Interviewer: What chemical problem does this site pose?

Designer: The target, a peptidase C39-like domain-containing protein from Methanosarcinaceae, exposes a strand edge where greasy and charged side chains sit side by side. A binder must satisfy backbone hydrogen bonds while accommodating both. All structures and outcomes here are computed, with no binding measured.

Interviewer: The target sequence is: MDGSLRTWEDDNIFCGPIAAGITLIYFDDQHYDGFVDSSNENQDDLLSLIINGGYIPNQGTTALTIKNGLNDYLEDQNLDDDYSADSRYSFSFSKLKSLINSDKPAIVLTVNHPTYTNHWLIAHGYVELINYKYMIVNNGWGGNNVNVAVDGYIDDMVYID

The starting minibinder, our initial baseline, is: QKPYKLIIKMVNREKVEFEVNSYEDVKKAIEKLKTEFEKDKDEDLFENLEEIFKKLKKLIESR

This is the structural model for those sequences.
């Protein structure tokens, strides 16, 4: 099954555009093939489109800039009747579960995290055991299927629903 | 004793739910997850789940 997220990284591109690119290509691969035109279905071309097309700047980003960039992109792809990007300014494990149960990943912010500092992760799974809660993430650094505990370092969410 | 409930869900994969009372139930959960790994050839997923299985073993031992 080819349902996993693509593992992208780039030394010169900030984590916000990378997380958005991985999310868009995931929807193109798994939900509807009109998310990304076939000429842009590779890392370099899609990230260039996102940045140089003016959707998400190659700099430190916020949930608002990622959400707005994704919504502008969806509108330009004529997808805004069926899909929209939304954000939360605090993490919700319940919302994450709802998204992932619907085969939709979420872009999740870490703040002052011991490993990730201030960074955007792409959560595409969850683990729940009593009081223990984890995300299973693509870290935008070339790592995938990494467990990240849901704790006080986990903050904003951006997702396409 | 009430069983512990383990839930694992990833996009485009079946949700895994186990009621865990014993080490044998942990083994069953591991084997089901290995089947999912084989389909996707994801070499890191099982290693990353080992910490969760360690927590399960400790919880069972403390009952």
């Amino acid at each position: 099954m080819d349902g996993s997220l693509r593992t992208w990284e780039d030394d010169n591109i900030f984590c916000g555009p990378i997380a958005a690119g991985i999310t868009l290509i995931y929807f193109d691969d798994q939900h509807y093939d009109g998310f990304v035109d076939s000429s842009n279905e590779n890392q370099d071309d899609l990230l260039s489109l996102i940045i140089n097309g003016g959707y998400i700047p190659n700099q430190g980003t916020t949930a608002l800039t990622i959400k707005n960039g994704l919504n502008d992109y969806l509108e330009d792809q004529n997808l805004d009747d069926d899909y929209s990007a939304d954000s939360r300014y605090s993490f919700s494990f319940s919302k994450l579960k709802s998204l992932i149960n619907s085969d939709k990943p979420a872009i999740v912010l870490t703040v002052n995290h011991p490993t990730y500092t201030n960074h955007w992760l792409i959560a595409h799974g969850y683990v729940e055991l009593i009081n223990y809660k984890y995300m299973i993430v693509n870290n935008g650094w070339g790592g995938n299927n990494v467990n990240v505990a849901v704790d006080g370092y986990i903050d904003d969410m951006v997702y396409i629903d | 004793q009430k069983p512990y409930k383990l839930i694992i869900k990833m996009v485009n994969r079946e949700k895994v739910e186990f009621e865990v009372n014993s080490y044998e139930d942990v083994k069953k959960a591991i084997e089901k997850l290995k089947t999912e790994f084989e389909k996707d050839k994801d070499e890191d997923l099982f290693e990353n789940l080992e910490e969760i299985f360690k927590k399960l073993k400790k919880l069972i031992e403390s009952r």

The first candidate carries Y4H, I7E and K39D. Binder Y4 rests on target I130, I7 pairs backbones with target E128, and K39 has no stable contact. Are these swaps likely to harm binding?

Designer: Yes, they are predicted to be harmful. H4 and E7 keep those contacts, and E7 adds target Y126, but its negative charge sits near E128. Repulsion may contribute.

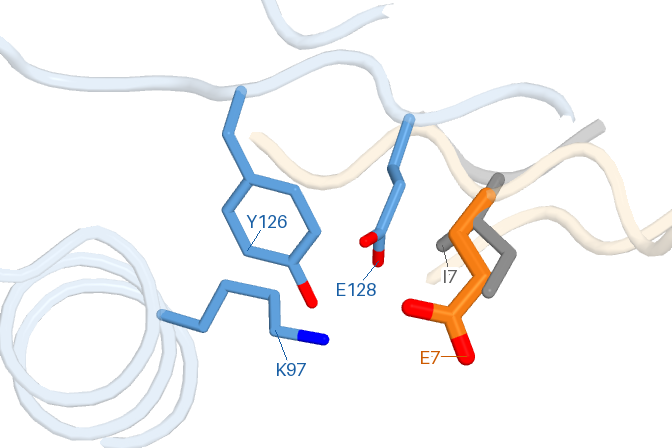
I7E near target K97, Y126 and E128, with the old side chain gray, the new one orange and target residues blue. Here and below, any dashes link polar atoms that lie close in one sampled model; the description keeps to bonds found in a majority of the models.

Interviewer: Take K5I, M10L and D40E. K5 grazes target residues 128 to 130, M10 lies against target G125 and I136, and D40 brushes target D2. Does this candidate hold on as well?

Designer: Yes, about as well in the prediction, so the baseline stays. I5 remains peripheral, L10 keeps only I136, and E40 meets the like-charged D2, apparently at little net cost.

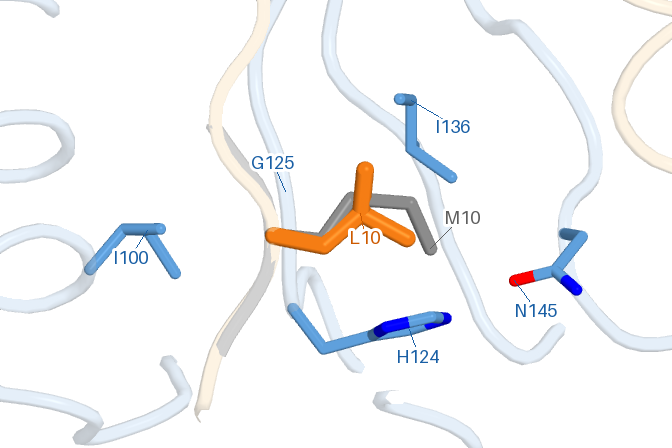
M10L near target H124, G125 and I136.

Interviewer: V11 nestles among target Y26, I100, D103, K104 and H124, pairing backbones with H124. Does V11T make a better or worse binder?

Designer: Neither; predicted binding is comparable. Threonine keeps every contact, probably because it shares valine's branched shape.

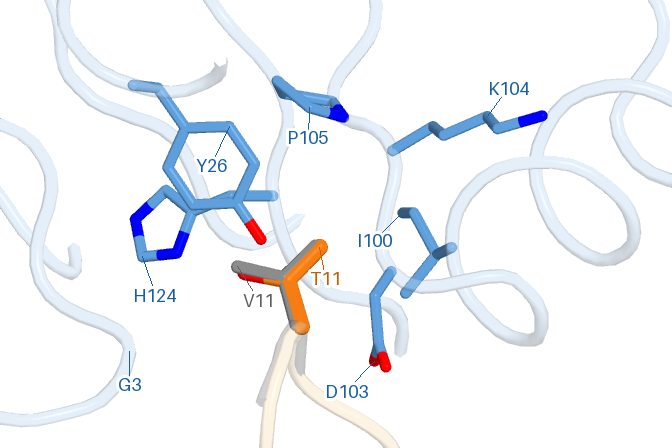
V11T among target Y26, I100, D103, K104 and H124.

Interviewer: Consider Y4I, I7T and N48S. Y4 touches target I130, I7 pairs with E128, and N48 hydrogen-bonds with N145 and N147. Is this an improvement?

Designer: Yes, a predicted improvement, and it becomes the baseline. I4 and T7 preserve their contacts, while the S48 side chain bonds to the backbone of both target asparagines. A short hydroxyl may fit better there, though no swap is isolated.

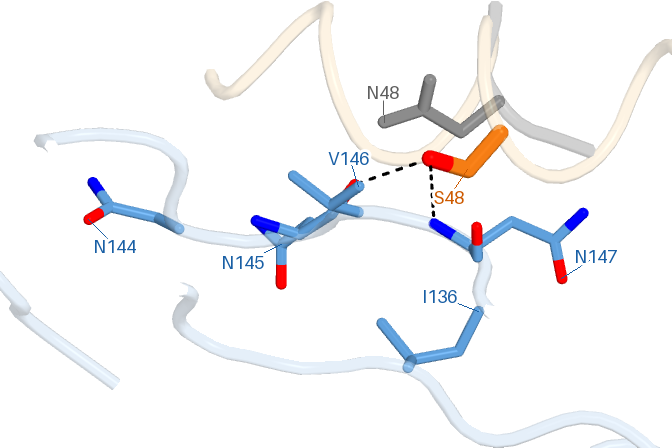
N48S beside target N145, V146 and N147.

Interviewer: Now L6M, I8F and K9D. L6 touches target L129 and I8 touches V127. K9 lies along target I100, N101 and Y126 and forms a salt bridge with D103. Is this predicted to bind better?

Designer: No, it is predicted worse. M6 adds target V127 and F8 keeps it, but D9 loses N101 and the salt bridge. Reversing the charge near D103 is the likeliest cause.

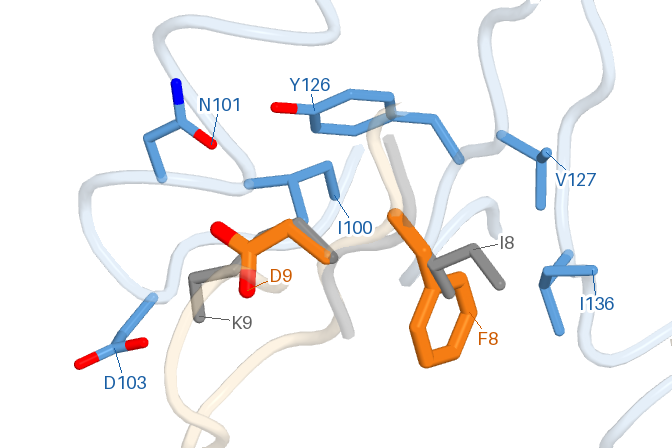
K9D and I8F near target D103, Y126 and V127.

Interviewer: What about M10N, L45T and K55Y? The old residues touch target G125 and I136, N145, and Y132, respectively. Is harm likely?

Designer: Yes, the model expects harm. N10 and T45 gain hydrogen bonds to target H124 and N145, and Y55 reaches L129. But position 10 loses its packing, S48 loses a bond, and L59 leaves target L129. The gains apparently cannot compensate.

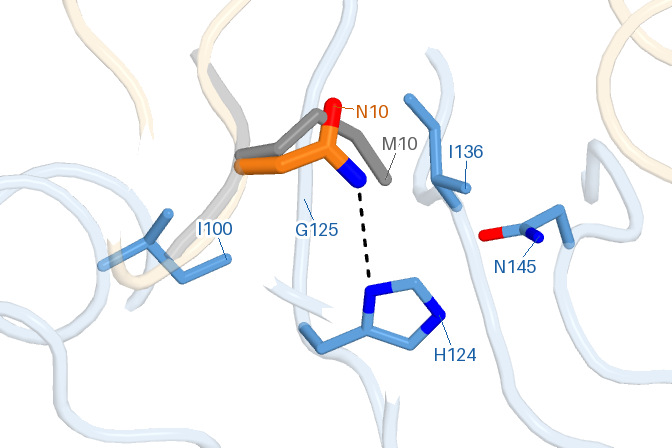
M10N near target H124, G125 and I136.

Interviewer: Take L6N, E51K and L59I. L6 and L59 meet target L129, L59 also meets Y132, and E51 skims N147. Does this hold on as well?

Designer: No, its predicted hold is far weaker. N6 bonds to the target's I130 backbone, K51 has no lasting contact, and I59 trades L129 for I130. Putting polar asparagine against greasy L129 may be costly.

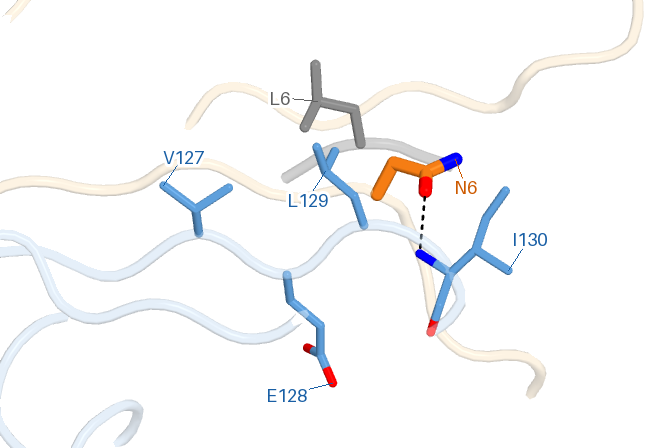
L6N beside target L129 and I130.

Interviewer: M10 sits against target G125 and I136. Is M10L alone better or worse?

Designer: Neither, by the prediction, and the baseline stands. L10 touches only G125, but staying hydrophobic seems sufficient.

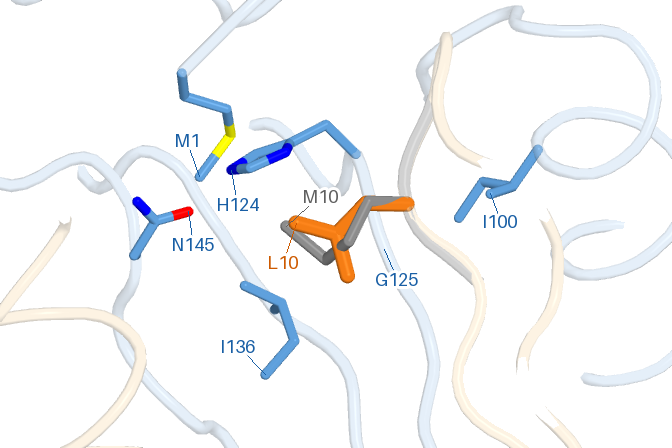
M10L near target G125 and I136.

Interviewer: Suppose M10L comes with V26A and L45M. M10 has those same partners, binder V26 has none, and L45 leans on target N145. Does that improve on the baseline?

Designer: Yes, predicted binding improves, and all three carry forward. L10 only grazes the target, A26 stays clear, and M45 keeps N145. Binder D42, D44 and E51 gain contacts with target N145, V146 and N147, while L6 and I52 each lose one. Since M10L alone is neutral, the other swaps may help reseat the second helix.

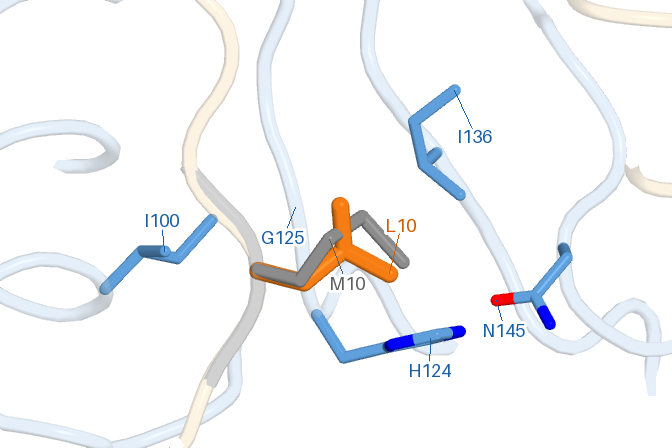
M10L near target I100, H124, G125, I136 and N145.

Interviewer: N12 hydrogen-bonds to target Y26 and Q30, and through its backbone to D103. Is N12K predicted to bind better?

Designer: No, it is predicted comparable. K12 loses both side-chain bonds but keeps the backbone one and lies against target G3, Y26, Q30 and D103, which may compensate.

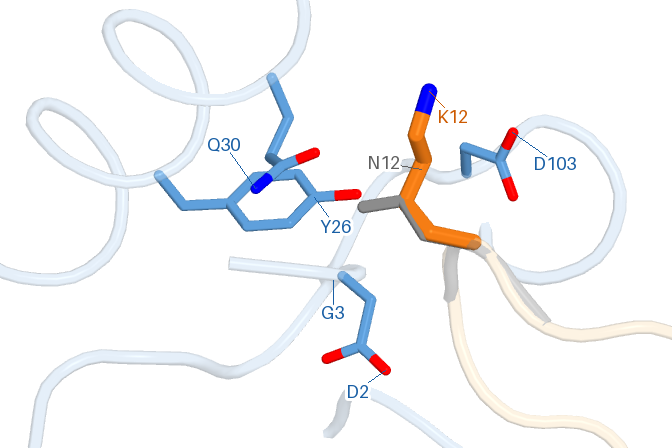
N12K among target G3, Y26, Q30 and D103.

Interviewer: Consider F37L, D44L and L56M. F37 has no regular partner, D44 bonds to the target's N144 backbone and touches N145 and V146, and L56 meets L129. Are these likely to hurt?

Designer: Yes, predicted binding suffers. L37 reaches target N145 and M56 keeps L129, but L44 disengages, and binder D42 and S48 lose their bonds to N145. Leucine at 44 probably cannot sustain this polar network.

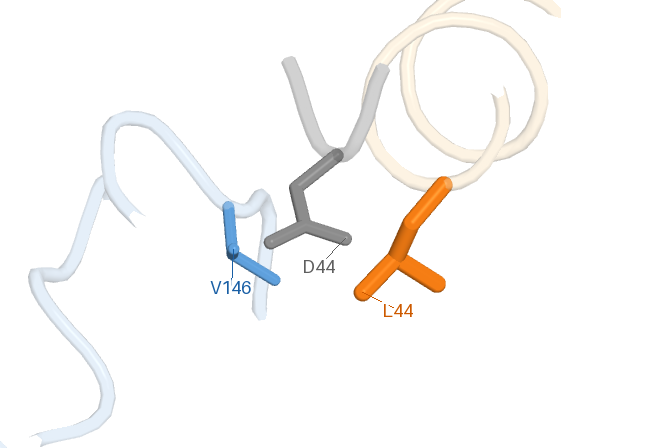
D44L near target V146, with the old binder overlaid on the new pose.

Interviewer: I8 rests on target V127. Does I8F hold on as well?

Designer: Yes, and even better in the prediction, making it the baseline. F8 keeps V127, and binder L10 settles onto target I136. The larger ring may firm up local packing. Its earlier poor showing probably reflects the accompanying swaps.

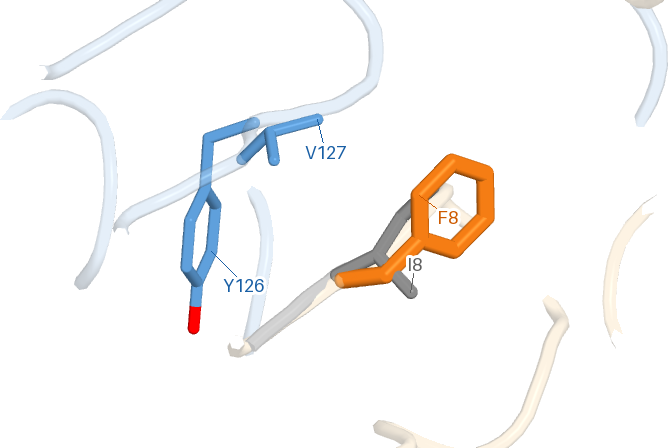
I8F beside target Y126 and V127.

Interviewer: E31 has no consistent target contact. Is E31D better or worse?

Designer: Neither; the model finds it comparable. D31 keeps the charge and stays off the interface, which probably explains that.

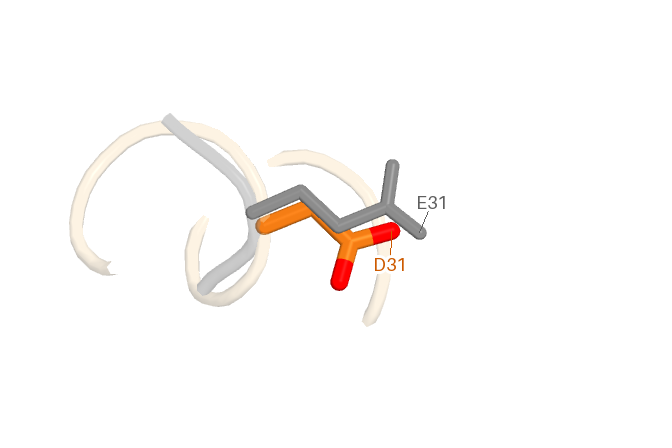
E31D, with no target residue close enough to draw.

Interviewer: Now K5I, D42H and R63Q. K5 grazes the target strand, D42 hydrogen-bonds to target N145, and R63 has no stable partner. Is this an improvement?

Designer: No, it is a large predicted step backward. I5 and Q63 change no contacts, but H42 loses N145, and binder D44 and E51 lose contacts nearby. That suggests D42 anchors the region.

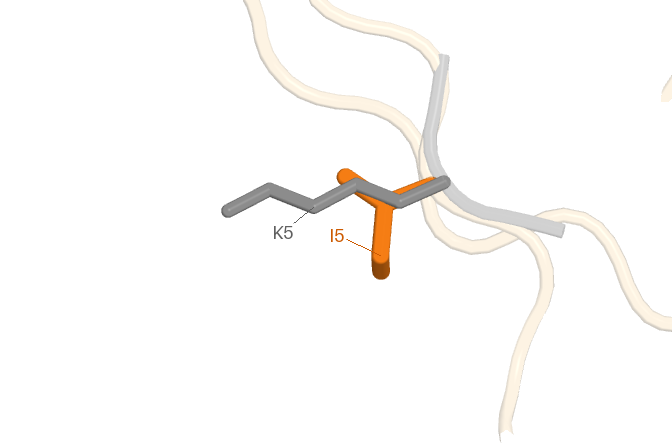
K5I, with no target residue close enough to draw.

Interviewer: Take E31D, D40E and D42H. Of the old residues, only D42 steadily engages the target, at N145. Is this predicted to bind better?

Designer: No, it is predicted far worse. H42 abandons N145 for target D2, which E40 skims. The other two swaps appear in neutral candidates, so suspicion again falls on D42H.

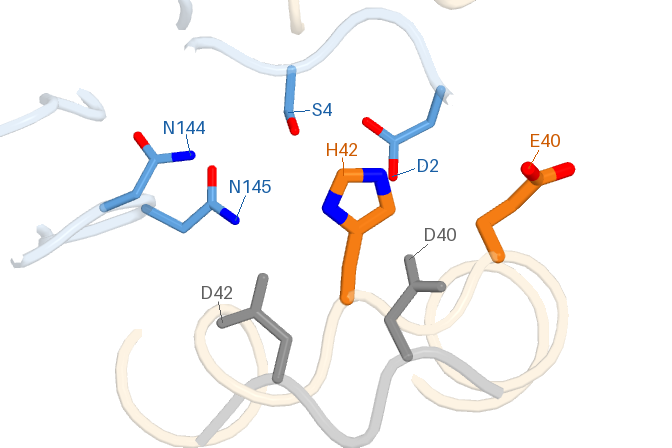
D42H and D40E near target D2, S4, N144 and N145.

Interviewer: What about K5A, T7N and E51P? K5 brushes the target strand, T7 pairs with E128, and E51 bonds to N147. Is harm likely?

Designer: Yes, severe harm is predicted. A5 gains a backbone bond to target I130 and N7 stays paired, but P51 loses its bond and binder D44 loses its packing. Proline may distort the helix carrying both.

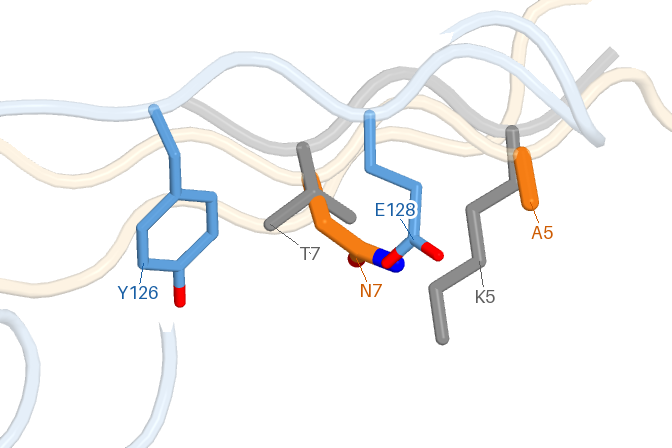
T7N and K5A with target Y126 and E128.

Interviewer: K5 only skims target E128, L129 and I130. Does K5I alone hold on as well?

Designer: Yes, just as well in the prediction, so the baseline stays. I5 is equally peripheral, making it an unlikely cause of the earlier drop alongside D42H.

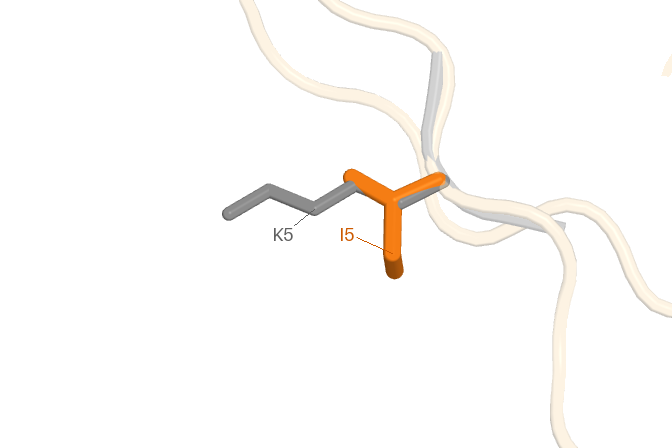
K5I, with no target residue near enough to show.

Interviewer: Which design is best overall?

Designer: The one carrying Y4I, I7T, I8F, M10L, V26A, L45M and N48S. It is predicted to bind far better than the start, with a confidently modelled interface.

Its sequence is: QKPIKLTFKLVNREKVEFEVNSYEDAKKAIEKLKTEFEKDKDEDMFESLEEIFKKLKKLIESR

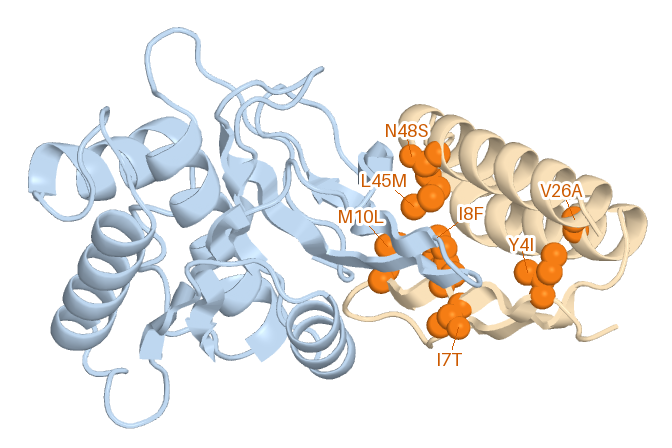
The final complex, with the target pale blue, the binder pale orange and side chains that differ from the start as orange spheres.

Interviewer: So what does this target want from a binder?

Designer: The predictions favor a strand whose positions 7, 9 and 11 pair with target E128, Y126 and H124. They favor lysine at 9 for target D103, a small branched residue at 11, phenylalanine at 8 over V127, and hydrophobic side chains at 4, 6, 10, 52, 56 and 59 along the target's greasy patch.

Against target N144 to N147, they favor polar D42, D44, S48 and E51, with methionine at 45. Positions 5, 12 and 31 tolerate the swaps tried.

The warnings all come from combined swaps, so they are less certain: avoid acids at 7 and 9, asparagine at 6 and 10, leucine at 44, proline at 51, and especially histidine in place of D42.